Designing a minibinder against an Enterobacterales immunity protein

The target is an immunity protein from Enterobacterales, or possibly one domain of it.

Target sequence: MINFKEMIERESVENILLYLAPLRSFPDIDNMFVRYKFEIIEKGLLYPAYANLLKGGMFIEDEKGHTRKGPNWKEPEFVTKKKYGIE

The site is mostly helical. It offers aromatic surface at target Phe26, Phe38 and Tyr47, further nonpolar surface at Pro27, Val34 and Ile41, and carboxylates at Asp30, Glu42 and Glu61. The binder is a 68-residue miniprotein that meets it with its second and third helices.

Starting binder: SLREIARIALSIFEELLKSSGEERFNGFAGSIRKLKEKVDDENVSEETLEQTKTSALQRIDFIAERMQ

Predicted structure:
């Protein structure tokens, strides 16, 4: 069972997006930040982080607007280390 | 006022979400609710009001770009 609350509280916005954006829609990720770390939403930090990752080639958007891993995508360290209940 | 501008931006965000009719944007309902609470809080700073306006505009742009 993944502890998303702890993950979102402890990891950088960019690293959370690297893990979640290929798996969840962006509006759903937005709602997770509303629940677990609203200051990121209030300060408008989520969208610039996403935009920078997209510009940097870490993500691509498919024909339907879904986020996929891009050519420069790299697994964030907390995933490699299997933190927060990640298998 | 900056508060009034932020309220207008949130109203536009809310109307755009509703008029889209698209379930893929429904996750934004949480940010609408919480950002409205912030704008209505008499004790928030002008910096917070500006950030809230910007946050609403970001989501308006997200929806508008993908509705086409």
């Amino acid at each position: 069972m993944i502890n998303f609350k702890e993950m979102i509280e402890r990891e950088s916005v960019e690293n959370i997006l690297l893990y979640l954006a290929p798996l969840r829609s962006f509006p759903d990720i937005d709602n997770m930040f509303v629940r677990y770390k609203f200051e990121i939403i209030e300060k408008g930090l989520l969208y610039p982080a996403y935009a920078n990752l997209l510009k940097g080639g870490m993500f691509i958007e498919d024909e339907k607007g879904h986020t996929r891993k891009g050519p420069n995508w790299k697994e964030p360290e907390f995933v490699t280390k299997k933190k927060y209940g990640i298998e | 006022s900056l508060r009034e501008i932020a309220r207008i931006a949130l109203s536009i965000f809310e109307e755009l979400l509703k008029s889209s009719g698209e379930e893929r944007f429904n996750g934004f309902a949480g940010s609408i609710r919480k950002l409205k609470e912030k704008v209505d809080d008499e004790n928030v700073s002008e910096e917070t009001l500006e950030q809230t306006k910007t946050s609403a505009l970001q989501r308006i742009d997200f929806i508008a770009e993908r509705m086409q």

From helix 2, binder Phe28 rests on target Phe26, Pro27 and Asp30, while binder Lys34, Leu35 and Lys38 gather around target Phe38. From helix 3, binder Gln58 and Phe62 lie against target Tyr47. Binder Lys38, Arg59 and Arg66 form salt bridges with target Glu42, Asp30 and Glu61, respectively.

All structures and binding outcomes here are computed, and none has been measured. Each trial makes substitutions in the best binder so far, which I call the reference.

Swapping in Leu35→Met + Arg59→Ile leaves a weaker predicted binder. Ile59 reaches target Tyr47 but gives up the salt bridge to target Asp30, and Met35 only grazes target Phe38, where leucine was well seated. Either loss could account for the result.

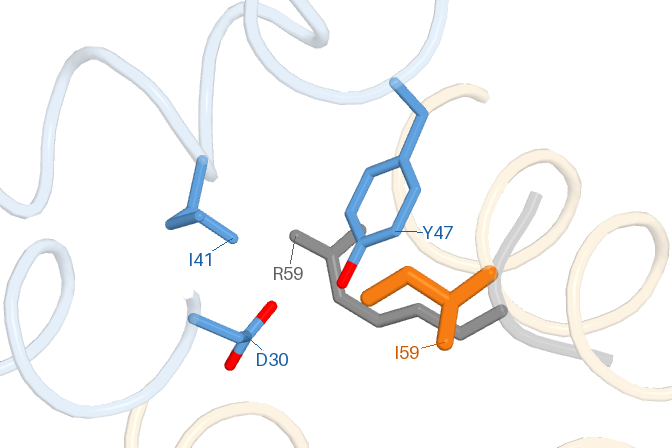
Arg59→Ile is shown with the old side chain in gray, the new one in orange, and target Asp30, Ile41 and Tyr47 in blue. Here and below, any dashes link polar atoms that lie close in one sampled model; the text follows the consensus of the predictions, so the two can differ.

With Phe25→Tyr + Gln51→Phe, predicted affinity drops sharply. Binder position 25 skims target Pro27 with either ring, whereas position 51 shifts from target Lys43 to Glu42. Binder Phe28, Leu35 and Lys38 all lose some packing, so I suspect the bulky Phe51 disturbs the seating of helix 2.

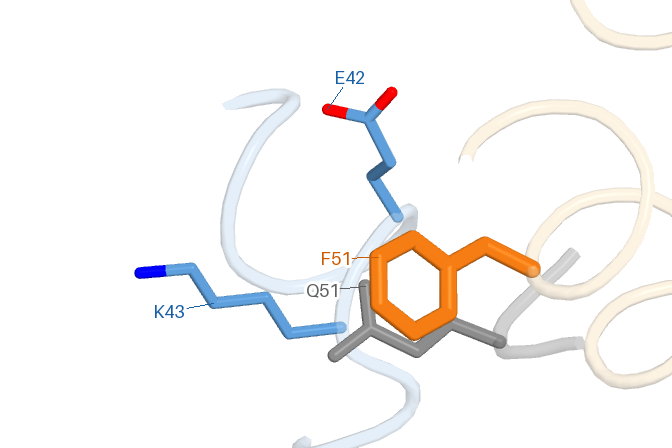
Gln51→Phe is shown beside target Glu42 and Lys43.

For the binder carrying Lys38→Arg + Ser55→Tyr, modelled association is favored over the reference. Arg38 keeps the salt bridge to target Glu42 and the contact with target Phe38. Tyr55 trades serine's hydrogen bond to the target Ile41 backbone for one to target Asp30, and lies against both residues. Binder Ser31 and Thr48 also gain hydrogen bonds, to target Asn31 and Glu42. The added polar contacts may explain the gain, and both substitutions are carried forward.

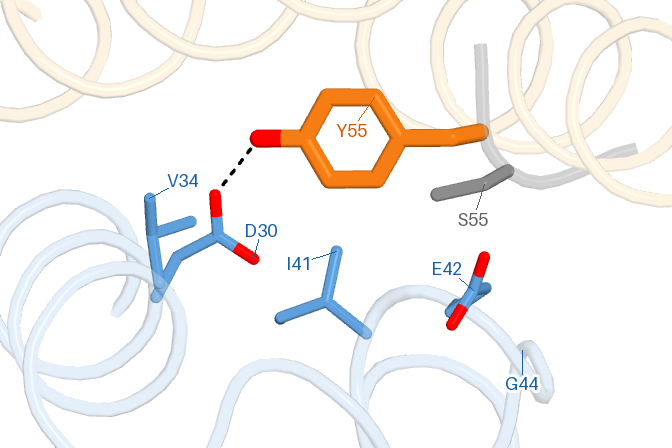
Ser55→Tyr is shown among target Asp30, Val34 and Ile41.

If Gly30→Ala + Gln51→Arg is introduced, predicted binding is impaired. Ala30, like glycine, only brushes target Asn31. In this reference, binder Gln51 hydrogen-bonds to the backbone of target Glu42. Arginine stays against that residue but loses the bond and forms no salt bridge, which seems the likelier cost.

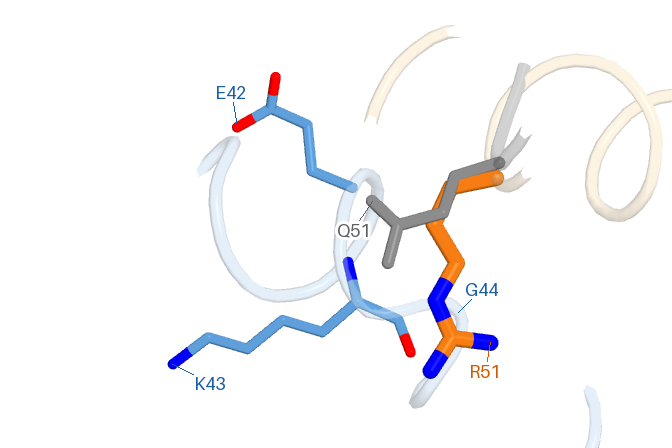
Gln51→Arg is shown with target Glu42, Lys43 and Gly44.

As I read the prediction, Phe25→Val + Arg38→Ala + Thr48→Gln + Gln51→Val is a large loss for binding. No reliable complex emerges, so the new contacts are unknown. Binder Arg38, Thr48 and Gln51 all held target Glu42, and changing them together plausibly undoes that end of the interface.

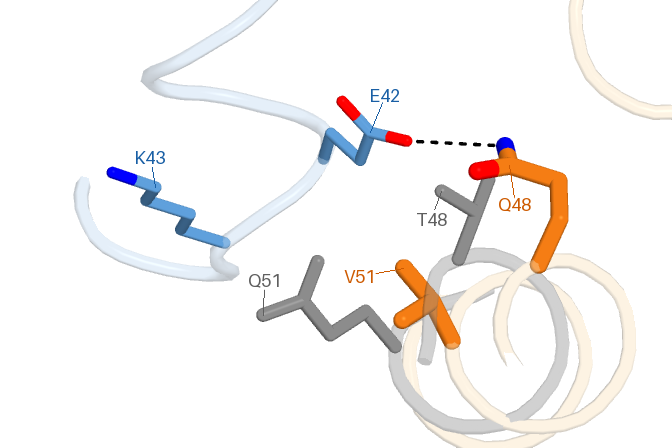
Gln51→Val and Thr48→Gln are shown near target Glu42 and Lys43.

The binder bearing Ser31→Ala + Arg38→Ser is expected to stick far worse than the reference. Ala31 cannot make serine's hydrogen bonds to target Asp30 and Asn31. Ser38, short and neutral, loses both the packing against target Phe38 and the salt bridge to target Glu42, which also loses its hydrogen bond from binder Thr48. This trial alone cannot apportion the damage.

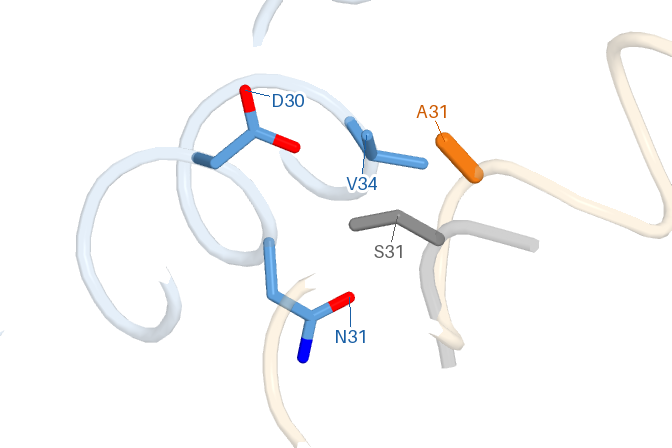
Ser31→Ala is shown with target Asp30, Asn31 and Val34.

Swapping in Phe25→Pro + Glu65→Gln leaves a much weaker predicted binder, with no dependable placement on the target. The original residues made only glancing contact with target Pro27 and Tyr47, so the contacts explain little. Proline lacks a backbone amide hydrogen and may distort helix 2 here, or the binder's own fold may need the phenylalanine.

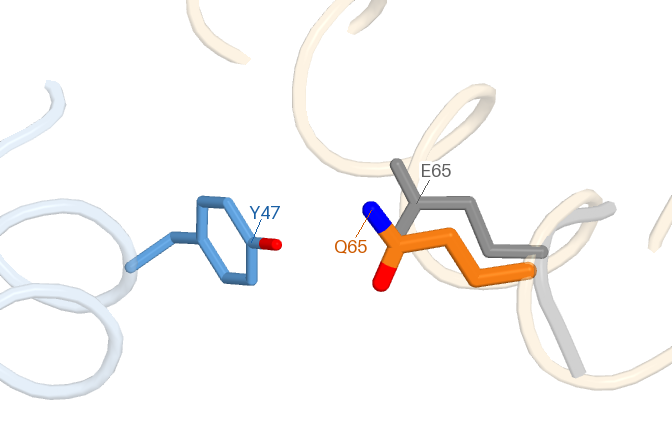
Glu65→Gln is shown next to target Tyr47.

With Glu15→Thr + Ser31→Ala + Tyr55→Ser + Arg59→His, predicted affinity goes up. His59 replaces the salt bridge to target Asp30 with a hydrogen bond and adds packing against target Tyr47, a double role that suits a polar ring. Ser55 regains the target Ile41 backbone, Ala31 sheds its hydrogen bonds, and Thr15 has no lasting target contact.

No single substitution can take the credit, and all four enter the reference. Since Ala31 is tolerated here, Arg38→Ser looks the more likely cause of the earlier drop that involved both.

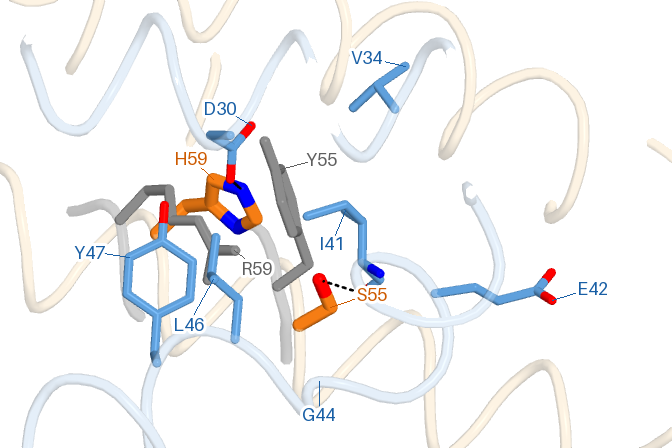
Arg59→His and Tyr55→Ser are shown among target Asp30, Ile41, Gly44 and Tyr47.

For the binder carrying Arg24→Met + Phe28→Met + Gly30→Ala + Arg66→Ala, computed association is less favorable than for the reference. Met28 keeps target Pro27 but loses target Phe26 and Asp30, which the broad ring also covered. Ala66 abandons the salt bridge to target Glu61. Binder positions 24 and 30 made only light contact, so I would look first to the missing ring and salt bridge.

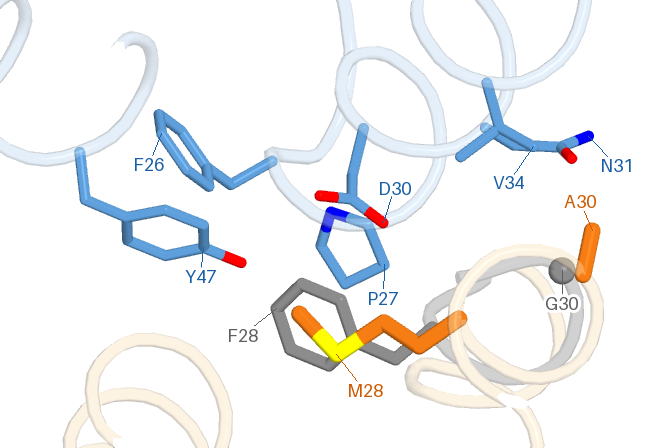
Phe28→Met and Gly30→Ala are shown with target Phe26, Pro27, Asp30 and Asn31.

If Arg24→Ser + Ser55→Tyr is introduced, the prediction is poorer binding. Ser24 remains peripheral. Tyr55 again hydrogen-bonds to target Asp30, but binder His59 loses its own bond to that carboxylate, and binder Gln58 comes away from target Gly44. Tyrosine was part of a gain alongside Arg59, so its value probably depends on its neighbors, and here it may compete with histidine.

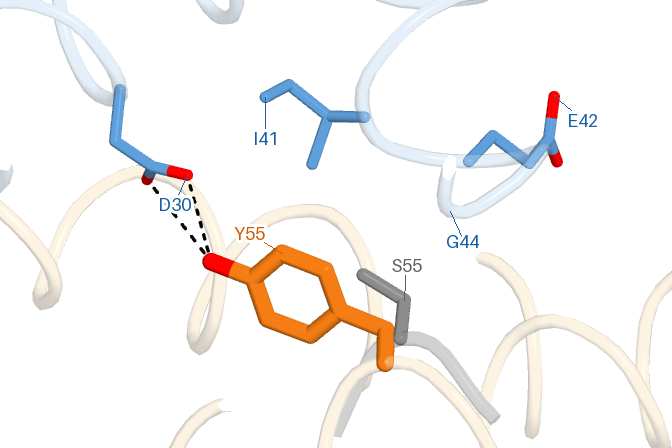
Ser55→Tyr is shown with target Asp30, Ile41, Glu42 and Gly44.

The way I see it, Arg24→Pro + Gly27→Thr + Phe28→Met + Lys34→Arg is a loss for predicted binding. Thr27 and Arg34 add hydrogen bonds to the target backbone at Pro27 and Val34, yet Met28 again lets go of target Phe26 and Asp30. Both trials with Met28 point toward keeping the ring, although Pro24 could carry its own cost in the helix.

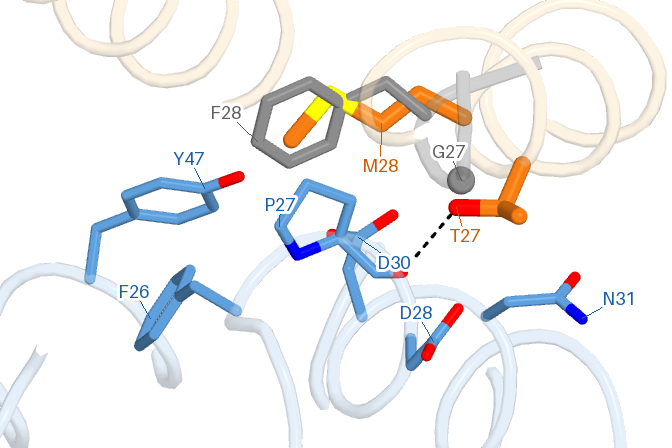
Phe28→Met and Gly27→Thr are shown near target Phe26, Pro27, Asp28 and Asp30.

The binder bearing Ala31→Leu + Arg38→Lys + Gln51→Leu + Ser55→Arg is predicted to hold the target far less well, and its binding geometry is uncertain. Binder Ala31 and Ser55 both sat near target Ile41, so enlarging them together may crowd that patch. Lys38 made good contacts in the starting design and is a less likely cause of so large a drop.

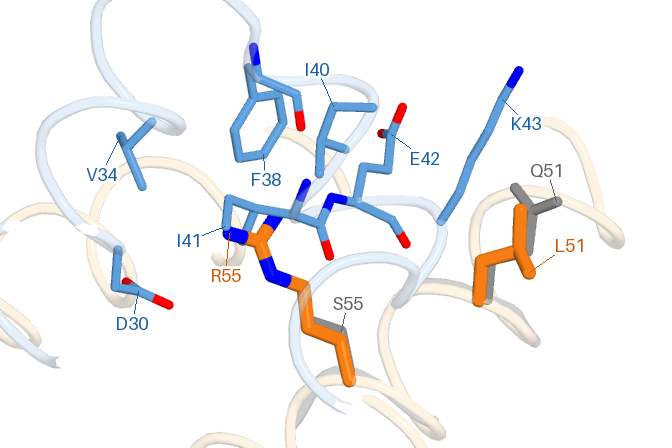
Ser55→Arg and Gln51→Leu are overlaid on the reference pose, near target Asp30, Ile41, Glu42 and Lys43.

Swapping in Gly27→Phe + Phe28→Lys + Ser55→Ile + His59→Tyr gives a far weaker binder in the prediction, without a trustworthy complex to inspect. Lysine removes the ring that covered target Phe26 and Pro27, and isoleucine has no hydroxyl for the target Ile41 backbone. These losses, or the added bulk at binder position 27, could be responsible.

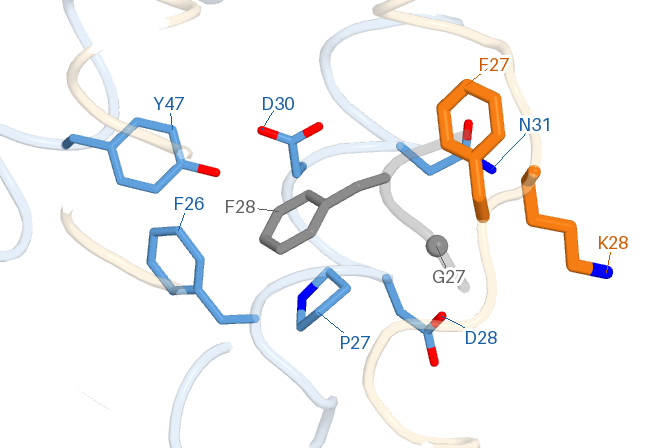
Phe28→Lys and Gly27→Phe are overlaid on the reference pose, beside target Phe26, Pro27, Asp30 and Asn31.

With Gly27→Ala + Lys34→Tyr + Gln51→Lys + Ser55→Gly, computed affinity falls steeply, and the binder cannot be placed with confidence. Lys34 lay along target Val34 and Phe38, where a rigid ring may fit less well than a flexible chain. Gly55 removes the hydroxyl that bonded to target Ile41 and may also loosen helix 3.

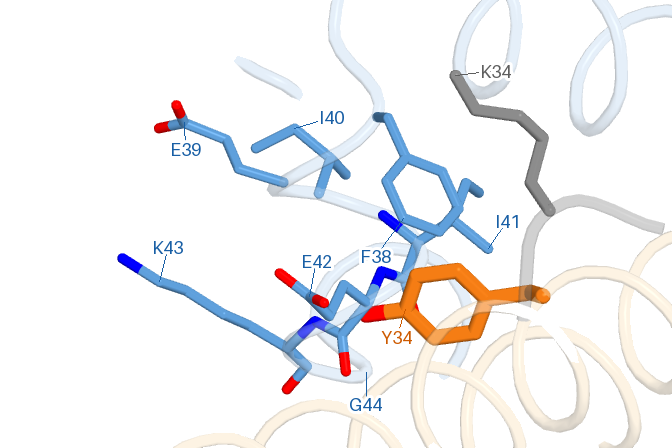
Lys34→Tyr is overlaid on the reference pose, with target Phe38, Ile41 and Glu42.

For the binder carrying Thr15→Glu + Arg38→Lys + Gln51→Asn + His59→Tyr, predicted association is disfavored relative to the reference. Lys38 and Asn51 preserve their predecessors' contacts, and Glu15 makes no stable one. The clearest change is at Tyr59, which still hydrogen-bonds to target Asp30 but no longer lies against target Tyr47. That suggests the smaller histidine fits better between the two, though the other substitutions may contribute.

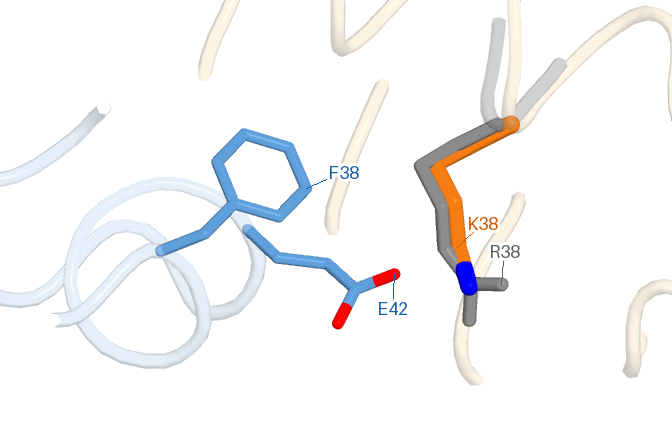
Arg38→Lys is shown with target Phe38 and Glu42.

If Gly30→Trp + Ser55→Thr + Gln58→Glu + His59→Thr is introduced, modelled binding is severely impaired, and no convincing arrangement is found. Binder Gln58 hydrogen-bonded to the backbone of target Gly44, and glutamate cannot replace its amide as a donor. Threonine is probably too short to span target Asp30 and Tyr47 as His59 did, while Trp30 adds considerable bulk. Any of these could matter.

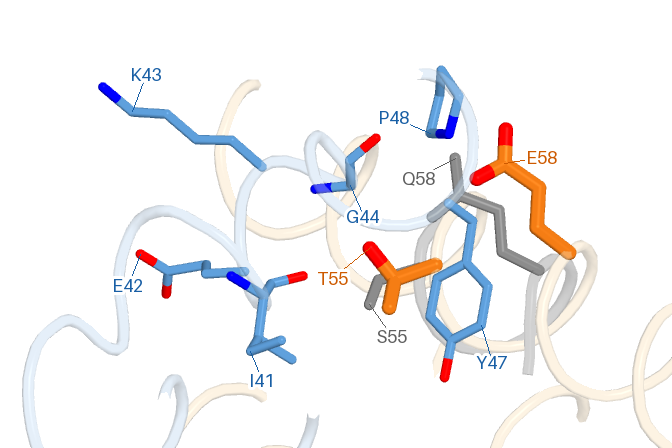
Ser55→Thr and Gln58→Glu are overlaid on the reference pose, near target Ile41, Gly44, Tyr47 and Pro48.

To my eye, Gly30→Pro + Thr52→Ile is a gain for predicted binding. Two marginal contacts become real packing, Pro30 against target Asn31 and Ile52 against target Glu42, and binder Leu35 now reaches that glutamate too. The extra nonpolar surface seems to fill gaps while leaving the polar contacts intact. Proline is usually risky in a helix but appears to be accommodated here. Both substitutions are kept, with their separate contributions unknown.

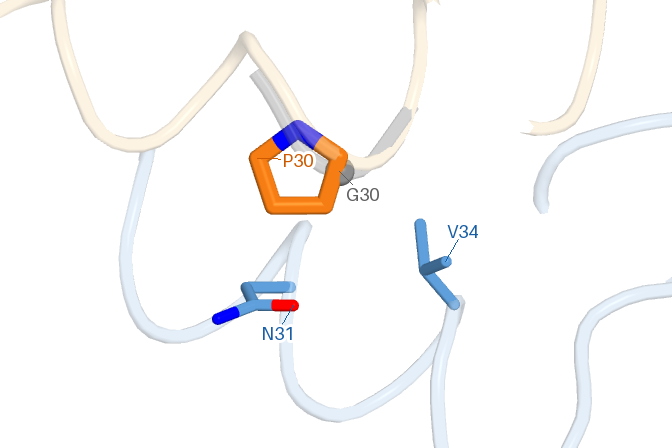
Gly30→Pro is shown beside target Asn31 and Val34.

The binder bearing Ser20→Val + Ser45→Asp is expected to stick about as well as the reference. Binder position 20 is in helix 1 and position 45 in a loop, and neither engages the target consistently before or after. The reference stays as it is.

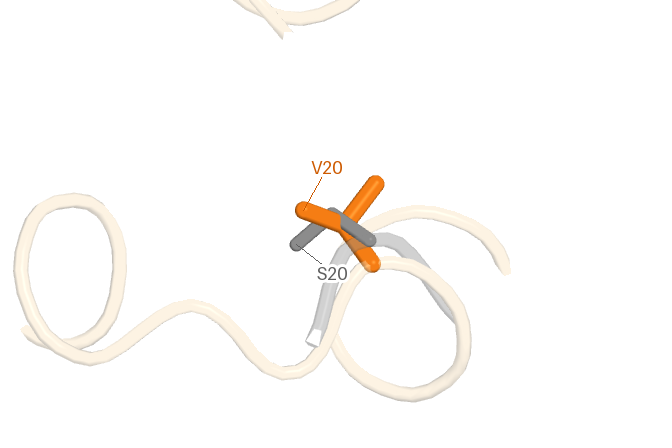
Ser20→Val is shown with no target residue near enough to draw.

The best design is therefore the one obtained with Gly30→Pro + Thr52→Ile. It also carries Glu15→Thr + Ser31→Ala + Lys38→Arg + Arg59→His, has a confidently modelled interface, and is predicted to bind far better than the start.

Final binder: SLREIARIALSIFETLLKSSGEERFNGFAPAIRKLKERVDDENVSEETLEQIKTSALQHIDFIAERMQ

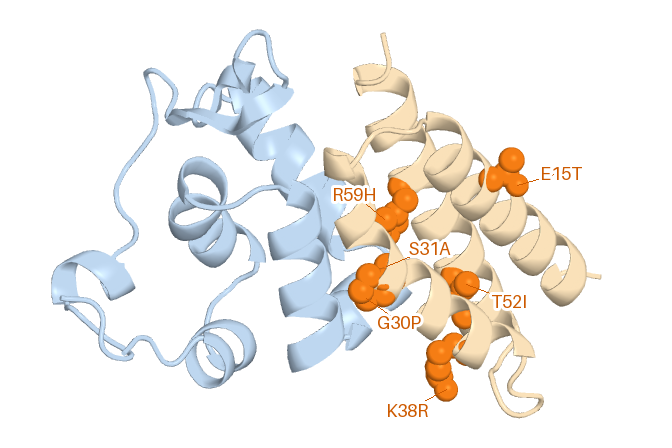
The final complex is shown with the target in pale blue, the binder in pale orange, and side chains that differ from the start as orange spheres.

The predictions favor a binder that covers this target's aromatic patches while giving its carboxylates polar partners. At one end, that means aromatic rings at binder positions 28 and 62, the first over target Pro27 and Asp30 and the second against target Phe26, Tyr47 and Tyr50, with binder Arg66 paired to target Glu61. In the middle, the favored binder combination is a small hydroxyl at 55 and a glutamine at 58, bonding to the target backbone at Ile41 and Gly44, plus a histidine at 59 that serves both target Asp30 and Tyr47.

Around target Phe38 and Glu42, the predictions favor a long cationic side chain at binder position 38, arginine in the best design, supported by binder Lys34, Leu35, Thr48 and Ile52. Binder Gln51 and Pro30 extend the packing to target Lys43 and Asn31.

They disfavor designs that put a short neutral residue at binder position 38, lose the ring at 28, replace Phe25 or Gln51, or combine Tyr55 with His59. These substitutions always came with others, so each warning is an inference. More broadly, a new hydrogen bond is no guarantee of better predicted binding when existing packing is lost along the way.